Q: Which surface of the target does this binder cover?

A: In the model it lies across helices and an adjoining strand of the very short patch repair endonuclease from Coriobacteriia, a surface with many charged side chains and a few hydrophobic ones. All structures and outcomes here are computed predictions, plausible but unverified by measurement.

Q: The target sequence is: MTSKAPHFENVSPAVHKSMTSNKGKNTKPELLVRKRLREDGLLGYRVHWKVPGHPDVAWPGKKVAIFVHGCFWHRCPHCQLPVPKTNQEYWIPKFERNVERDRENIAKLESDGWRVHVIWECELKKKNVEATFDTLLPELHKELGK

The starting design, a 68-residue minibinder, is: PLTTEEVERLDERWREFVRETIRRIREAGGGEEQRAGEKALLDLNWDMRTAIRQLRVEAVAAEKAAAQ

Backbone model:
């Protein structure tokens, strides 16, 4: 019999929303990225393709993948969001496992010849979003031959 | 700041290094020393990808400013 996750008390509303939003598919950041890809003519991608890490966007024929990472769960190096102060014996191992898994999945893809892009949720905020796509879109066009 | 071409070349060389190193680690088997080496490489790769992305952002911004 496995232990249940502890009851989550006294967390910020933003952290609580992240904890209870367990869908993981078609998040607002994912939809924003896909909208910008379509607007730039980068079509024909697959969603949540079945390769290591199930990248949010992939062109399997060209081996190009995009992961859109939530900053809390994937431990964004830019935001450095705090670990919840309660139940750290649950959170710290979970975050360490998530980060290790992300790194391993990317390594698996890259060793198989994939070009992998990671976009953080914070990079899609209003003040950052133009710079993010100014760098990402030319790179994708080159990689996809468009 | 580096040019976008220089960042692309750095990125390509880094990716090739990681790919080859992972291949070698996996061929060496599953001992504790091999697992520690793989973890260290994966940690470094994560940091390096972050750094390279920041360099690319800066290169694009600089070229955009120069084009005005």
């Amino acid at each position: 019999m496995t232990s249940k996750a502890p009851h989550f008390e006294n967390v910020s509303p933003a952290v609580h929303k992240s904890m209870t939003s367990n869908k993981g598919k078609n998040t607002k950041p994912e939809l924003l990225v896909r909208k910008r890809l379509r607007e730039d003519g980068l079509l024909g991608y697959r969603v949540h393709w079945k390769v290591p890490g199930h990248p949010d966007v992939a062109w399997p024929g060209k081996k190009v993948a995009i992961f859109v990472h939530g900053c809390f769960w994937h431990r964004c190096p830019h935001c450095q969001l705090p670990v919840p102060k309660t139940n750290q014996e649950y959170w710290i191992p979970k975050f360490e496992r998530n980060v290790e898994r992300d790194r391993e999945n990317i390594a698996k893809l890259e060793s198989d010849g994939w070009r992998v892009h990671v976009i953080w949720e914070c990079e899609l905020k209003k003040k950052n979003v133009e710079a993010t796509f100014d760098t990402l879109l030319p790179e994708l066009h080159k990689e996809l031959g468009k | 700041p580096l040019t976008t071409e220089e960042v692309e070349r750095l990125d390509e060389r880094w990716r090739e290094f990681v790919r080859e190193t992972i291949r070698r680690i996996r061929e060496a088997g599953g001992g504790e020393e091999q697992r520690a080496g793989e973890k260290a490489l994966l940690d470094l790769n994560w940091d390096m990808r972050t750094a390279i992305r920041q360099l690319r952002v800066e290169a694009v911004a600089a070229e955009k400013a120069a084009a005005q």

How do they meet?

A: Mostly through the binder's second helix, with help from its first. Each design makes replacements in the best binder so far, the incumbent, and is compared with it.

Q: Suppose I claim that leucine 42 to glutamine, with valine 60 to leucine, improves on the start. Do you agree?

A: I disagree; it is predicted to bind worse. The binder's Leu42 rests against the target's Glu104 and Ala107, and its Val60 against the target's Asp134 and Thr135. With one made polar and the other larger, the model finds no reliable placement. Either could be responsible, and the start remains the incumbent.

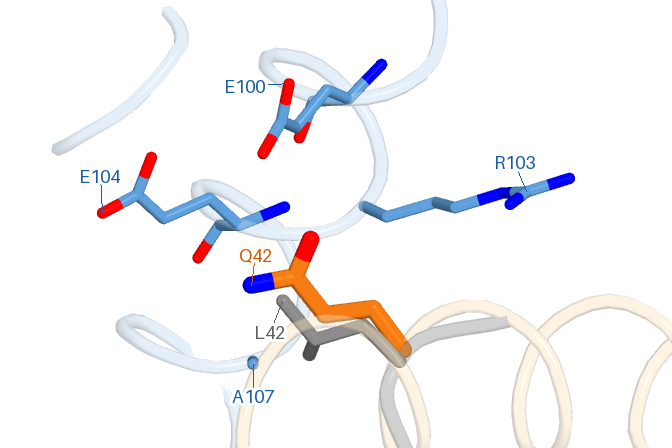
Leucine 42 to glutamine, overlaid on the earlier pose, with the old side chain gray, the new one orange, and target residues Glu100, Arg103, Glu104 and Ala107 blue. The close-ups each come from a single predicted structure, whose polar contacts are dashed; some don't hold up in repeat predictions, and the text doesn't count them.

Q: Does tryptophan 14 to arginine make a better or a worse binder?

A: A far better one, by prediction. The tryptophan has no consistent partner, whereas arginine forms a salt bridge with the target's Glu110. That pairing of opposite charges probably explains the gain, even though the binder's Trp46 loses touch with the target's Asp102. This design becomes the incumbent.

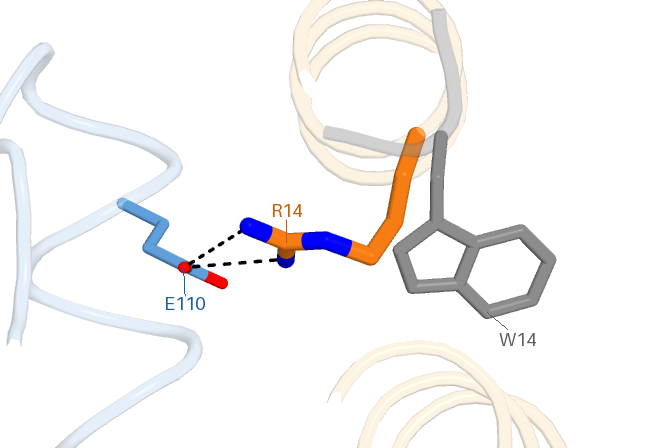
Tryptophan 14 to arginine, with the target's Glu110.

Q: What is the expected effect of arginine 15 to tyrosine together with arginine 49 to valine?

A: They are expected to diminish binding greatly. The binder's Arg15 lies against the target's Arg115, despite their like charges. Its Arg49 touches the target's Ile106, pairs with Glu110 and hydrogen-bonds to the backbone of Val116. Valine can make neither polar contact, which may be why the design has no dependable pose, though the tyrosine could contribute.

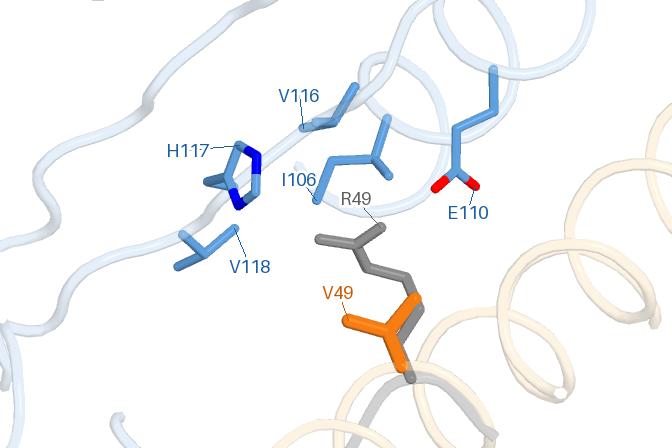
Arginine 49 to valine, overlaid on the earlier pose, with target residues Ile106, Glu110 and Val116.

Q: Is leucine 42 to alanine, plus arginine 49 to lysine, an upgrade or a downgrade?

A: A large predicted downgrade. In the incumbent, Leu42 leans on the target's Arg103 and Glu104; the new design cannot be placed with confidence. Lysine keeps the charge at 49 but lacks arginine's branched guanidinium group, so it may fail to hold the target's Glu110 and Val116 together. This pair alone cannot assign the blame.

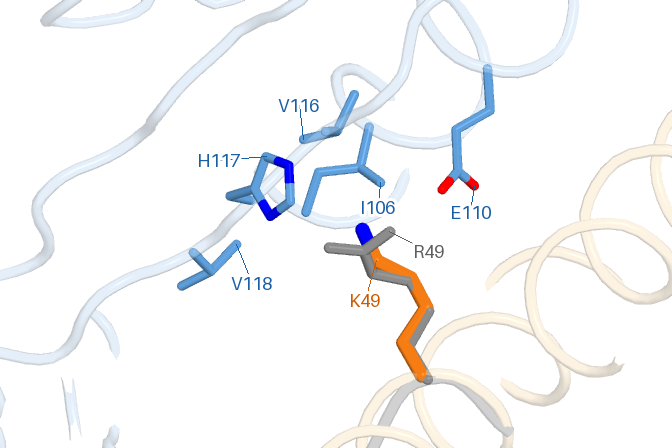
Arginine 49 to lysine, overlaid on the earlier pose, with target residues Ile106, Glu110 and Val116.

Q: Arginine 53 to glutamate, with valine 60 to leucine, beats the incumbent. Agree or disagree?

A: Disagree; its predicted binding is far worse. The binder's Arg53 hydrogen-bonds to the target's Val118 backbone and forms a salt bridge with Glu123. The design has no trustworthy pose, plausibly because glutamate would set acid against acid. Leucine at 60, facing the target's Asp134 and Thr135, may also matter.

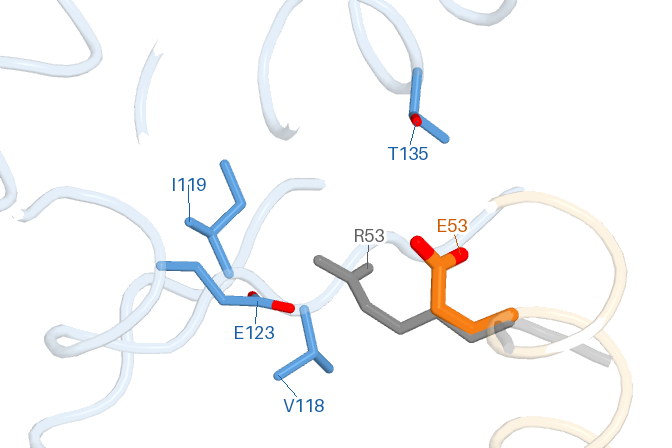
Arginine 53 to glutamate, overlaid on the earlier pose, with target residues Val118 and Glu123.

Q: Is the binder better or worse with arginine 49 to leucine alone?

A: Far worse, the model predicts, and its position becomes uncertain. Leucine might still touch the target's Ile106, but its side chain offers no charge to Glu110 and no hydrogen bond to Val116. Hydrophobic bulk apparently cannot stand in for this arginine.

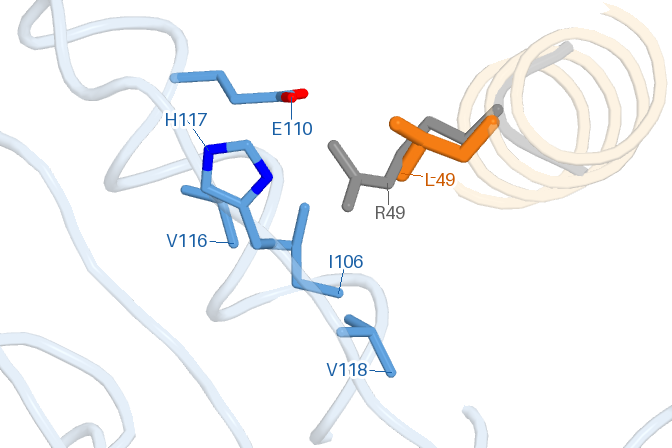
Arginine 49 to leucine, overlaid on the earlier pose, with target residues Ile106, Glu110 and Val116.

Q: What should I expect from glutamate 8 to aspartate with arginine 53 to lysine?

A: They are expected to enhance binding. The incumbent's Glu8 pairs with the target's Arg115 but sits near the like-charged Glu139. The shorter aspartate pairs with the target's Lys142 instead. Lysine at 53 preserves both links to the target, at the Val118 backbone and Glu123. Relief of repulsion at 8 is a plausible reason, but neither replacement is isolated. Both carry forward.

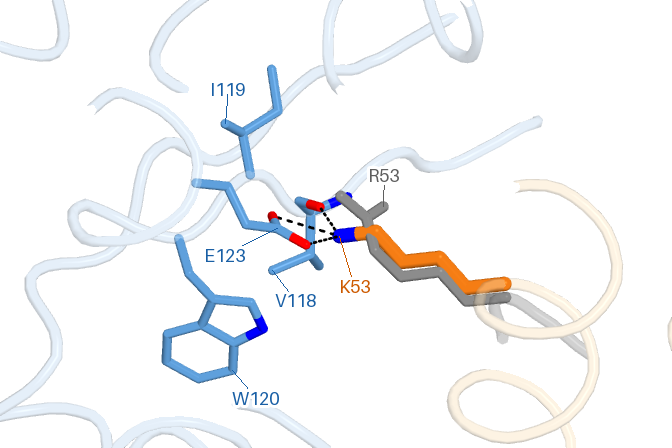
Arginine 53 to lysine, with target residues Val118 and Glu123.

Q: Upgrade or downgrade: valine 57 to leucine?

A: Neither; it is predicted to be a sideways move. Valine only grazes the target's Thr135, while the longer leucine reaches Ala131. That contact seems to add little, and the incumbent keeps valine.

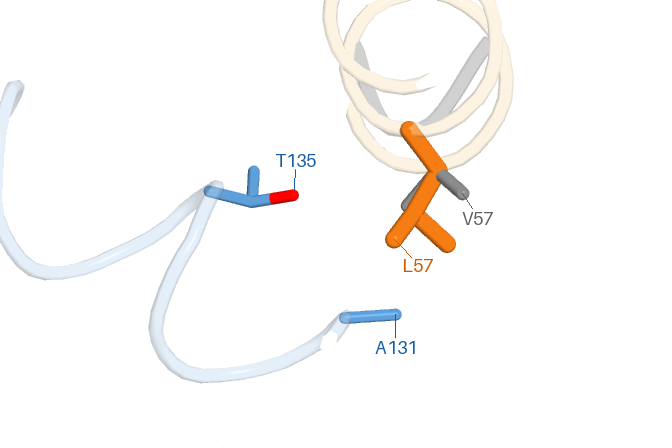
Valine 57 to leucine, with target residues Ala131 and Thr135.

Q: My claim is that leucine 42 to alanine, by itself, gives a better binder. Do you agree?

A: I agree; it is predicted to bind better. Alanine rests on the target's Arg103 and Glu104 just as leucine does, so the contacts do not explain the gain. A small side chain may simply fit more easily. This also suggests that lysine at 49 causes the loss in the earlier pairing. Ala42 joins the incumbent.

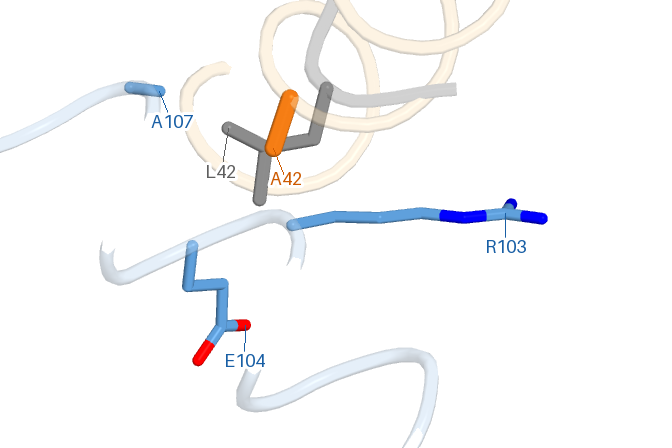
Leucine 42 to alanine, with target residues Arg103, Glu104 and Ala107.

Q: Do aspartate 11 to glutamate and arginine 14 to phenylalanine make the binder better or worse?

A: Far worse, in the prediction. Position 11 trades proximity to the target's like-charged Glu139 for a salt bridge with Arg115, which looks helpful. But phenylalanine gives up the bridge to the target's Glu110 and finds no steady partner, while the binder's Arg19 and Ile22 both leave the target's Ser111. Those losses probably outweigh the new bridge.

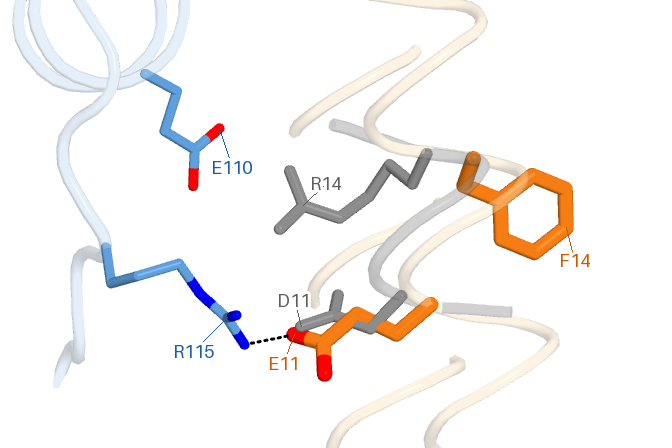
Aspartate 11 to glutamate and arginine 14 to phenylalanine, with target residues Glu110 and Arg115.

Q: In short, how is arginine 14 to asparagine expected to affect binding?

A: It is expected to diminish it sharply. Asparagine is short and neutral, unable to form arginine's salt bridge with the target's Glu110, and no convincing pose emerges. Since tryptophan and phenylalanine also lack that bridge, the position seems to need positive charge with reach.

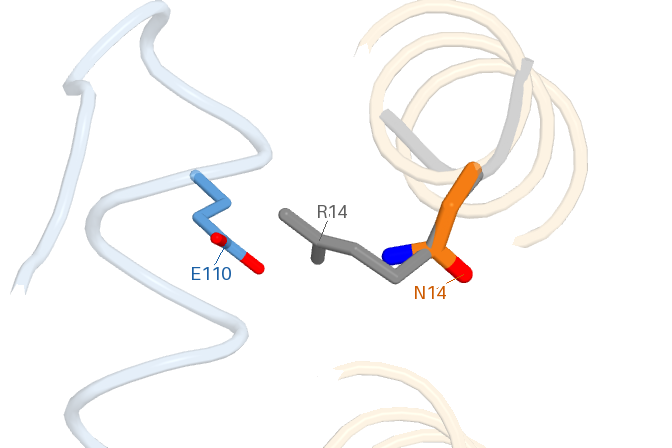
Arginine 14 to asparagine, overlaid on the earlier pose, with the target's Glu110.

Q: Would asparagine 45 to lysine be an upgrade or a downgrade?

A: A steep downgrade, as modelled. The binder's Asn45 hydrogen-bonds to the target's Glu110. Lysine might seem a natural partner for that acid, yet the model cannot settle on a placement. The binder's Arg14 and Arg49 already engage it, so another long, positive side chain may crowd or repel them.

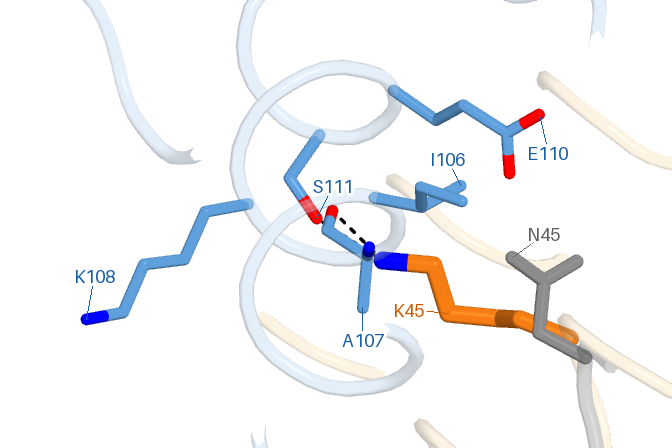
Asparagine 45 to lysine, with target residues Ala107, Glu110 and Ser111.

Q: Tryptophan 46 to glutamine improves binding. Agree or disagree?

A: Disagree; computed binding is far worse. The binder's Trp46 lies against the target's Arg103, Ile106 and Trp120. Glutamine leaves the pose in doubt, probably because a smaller, polar side chain cannot cover this patch as the broad aromatic ring does.

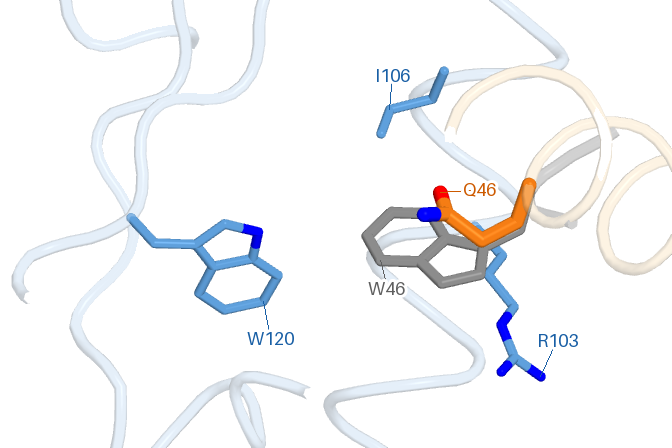
Tryptophan 46 to glutamine, with target residues Arg103, Ile106 and Trp120.

Q: How do you assess aspartate 43 to glutamate, better or worse?

A: Neither; predicted binding stays comparable. Aspartate forms a salt bridge with the target's Arg103, which glutamate only brushes. That bridge therefore seems to contribute little, as is common for charge pairs exposed to water. The incumbent keeps aspartate.

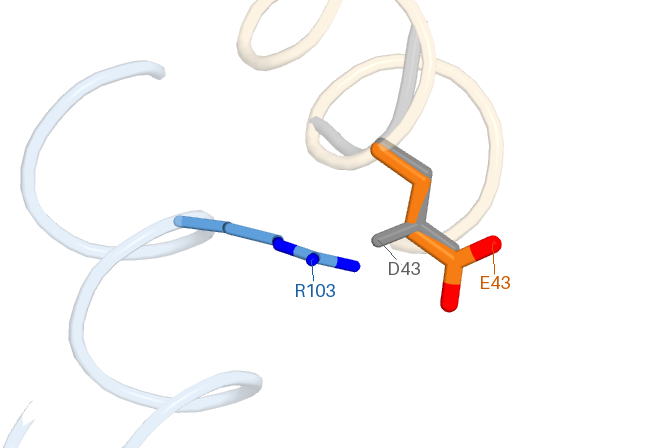
Aspartate 43 to glutamate, with the target's Arg103.

Q: What effect is expected from asparagine 45 to arginine?

A: Binding is expected to fall greatly. In place of asparagine's hydrogen bond to the target's Glu110, arginine makes a salt bridge, presses against that residue and Ala107, and hydrogen-bonds to the target's Ser111 and Ala107 backbone. The binder's Trp46 also gains the target's Asp102, and its Asp11 moves clear of the target's Glu139. However, the binder's Arg19 and Ile22 lose their hold on the target's Ser111. As with lysine, a long cation may disturb its neighbours, whatever contacts it adds.

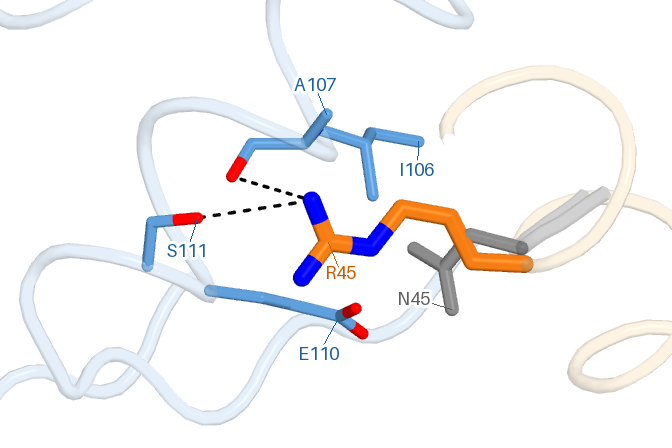
Asparagine 45 to arginine, with target residues Ala107, Glu110 and Ser111.

Q: Is arginine 19 to glutamate an upgrade or a downgrade?

A: A large downgrade, by prediction. Arginine rests on the target's Ser111, whereas glutamate merely skims Glu110, Ser111 and Gly113. Lost packing and a negative charge near the target's Glu110 may both contribute, although the binder's Asp11 no longer sits near the target's Glu139.

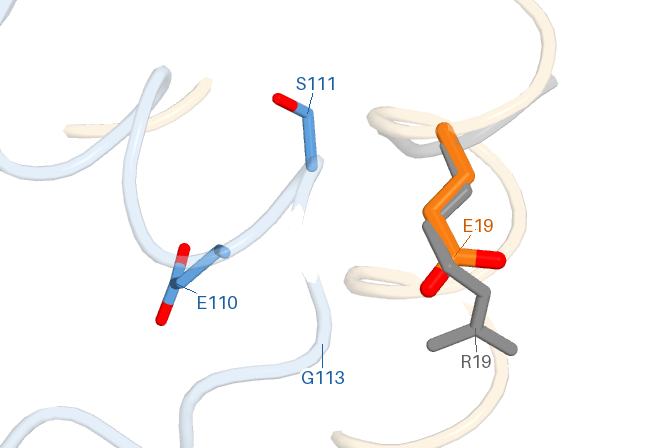
Arginine 19 to glutamate, with target residues Glu110, Ser111 and Gly113.

Q: Would you agree that arginine 15 to lysine, with alanine 42 to serine, outdoes the incumbent?

A: No; it is predicted to bind far worse. Lysine stays near the target's like-charged Arg115 but no longer lies against it. Serine keeps contact with the target's Arg103 and loses Glu104. The whole binder shifts, and its Arg56 is no longer near the target's Lys142. Poorer packing at either replaced position could be the cause.

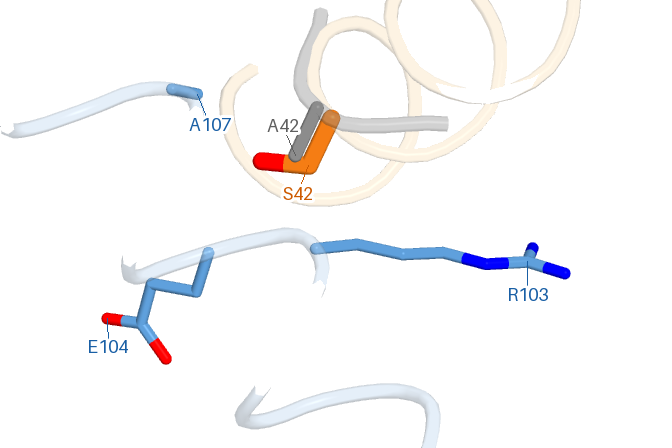
Alanine 42 to serine, with target residues Arg103, Glu104 and Ala107.

Q: Which design ranks best overall?

A: The one carrying glutamate 8 to aspartate, tryptophan 14 to arginine, leucine 42 to alanine and arginine 53 to lysine. It is predicted to bind far better than the start, with a confidently modelled interface.

Its sequence is: PLTTEEVDRLDERRREFVRETIRRIREAGGGEEQRAGEKALADLNWDMRTAIKQLRVEAVAAEKAAAQ

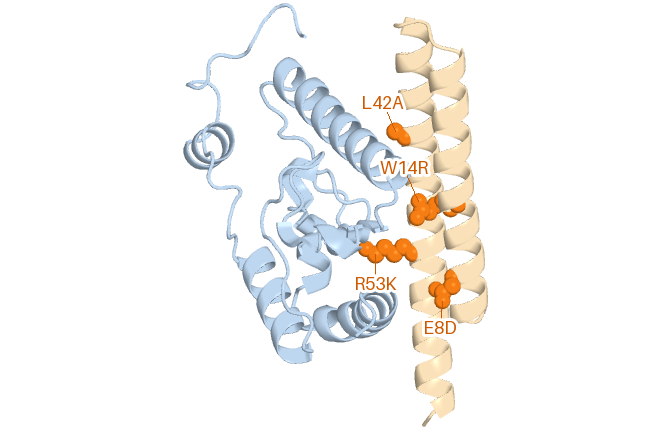
The whole final complex, with the target pale blue, the binder pale orange and the side chains that differ from the start as orange spheres.

Q: What does this target want from a binder?

A: The predictions favor surrounding the target's Glu110 with arginines at binder positions 14 and 49 and a compact, neutral asparagine at 45. Nearby, they favor tryptophan at 46 over the target's Ile106 and Trp120, a small alanine at 42, and the binder's Arg19 and Ile22 against the target's Ser111.

Farther out, lysine or arginine at binder position 53 suits the target's Val118 backbone and Glu123. Aspartate at 8 suits its Lys142, though that replacement is only seen alongside lysine at 53. Binder positions 43 and 57 tolerate the conservative replacements tried.

The predictions argue against giving up the arginines at 14 and 49 or the ring at 46, against a long cation at 45, and against an acid at 19 or, less certainly, at 53.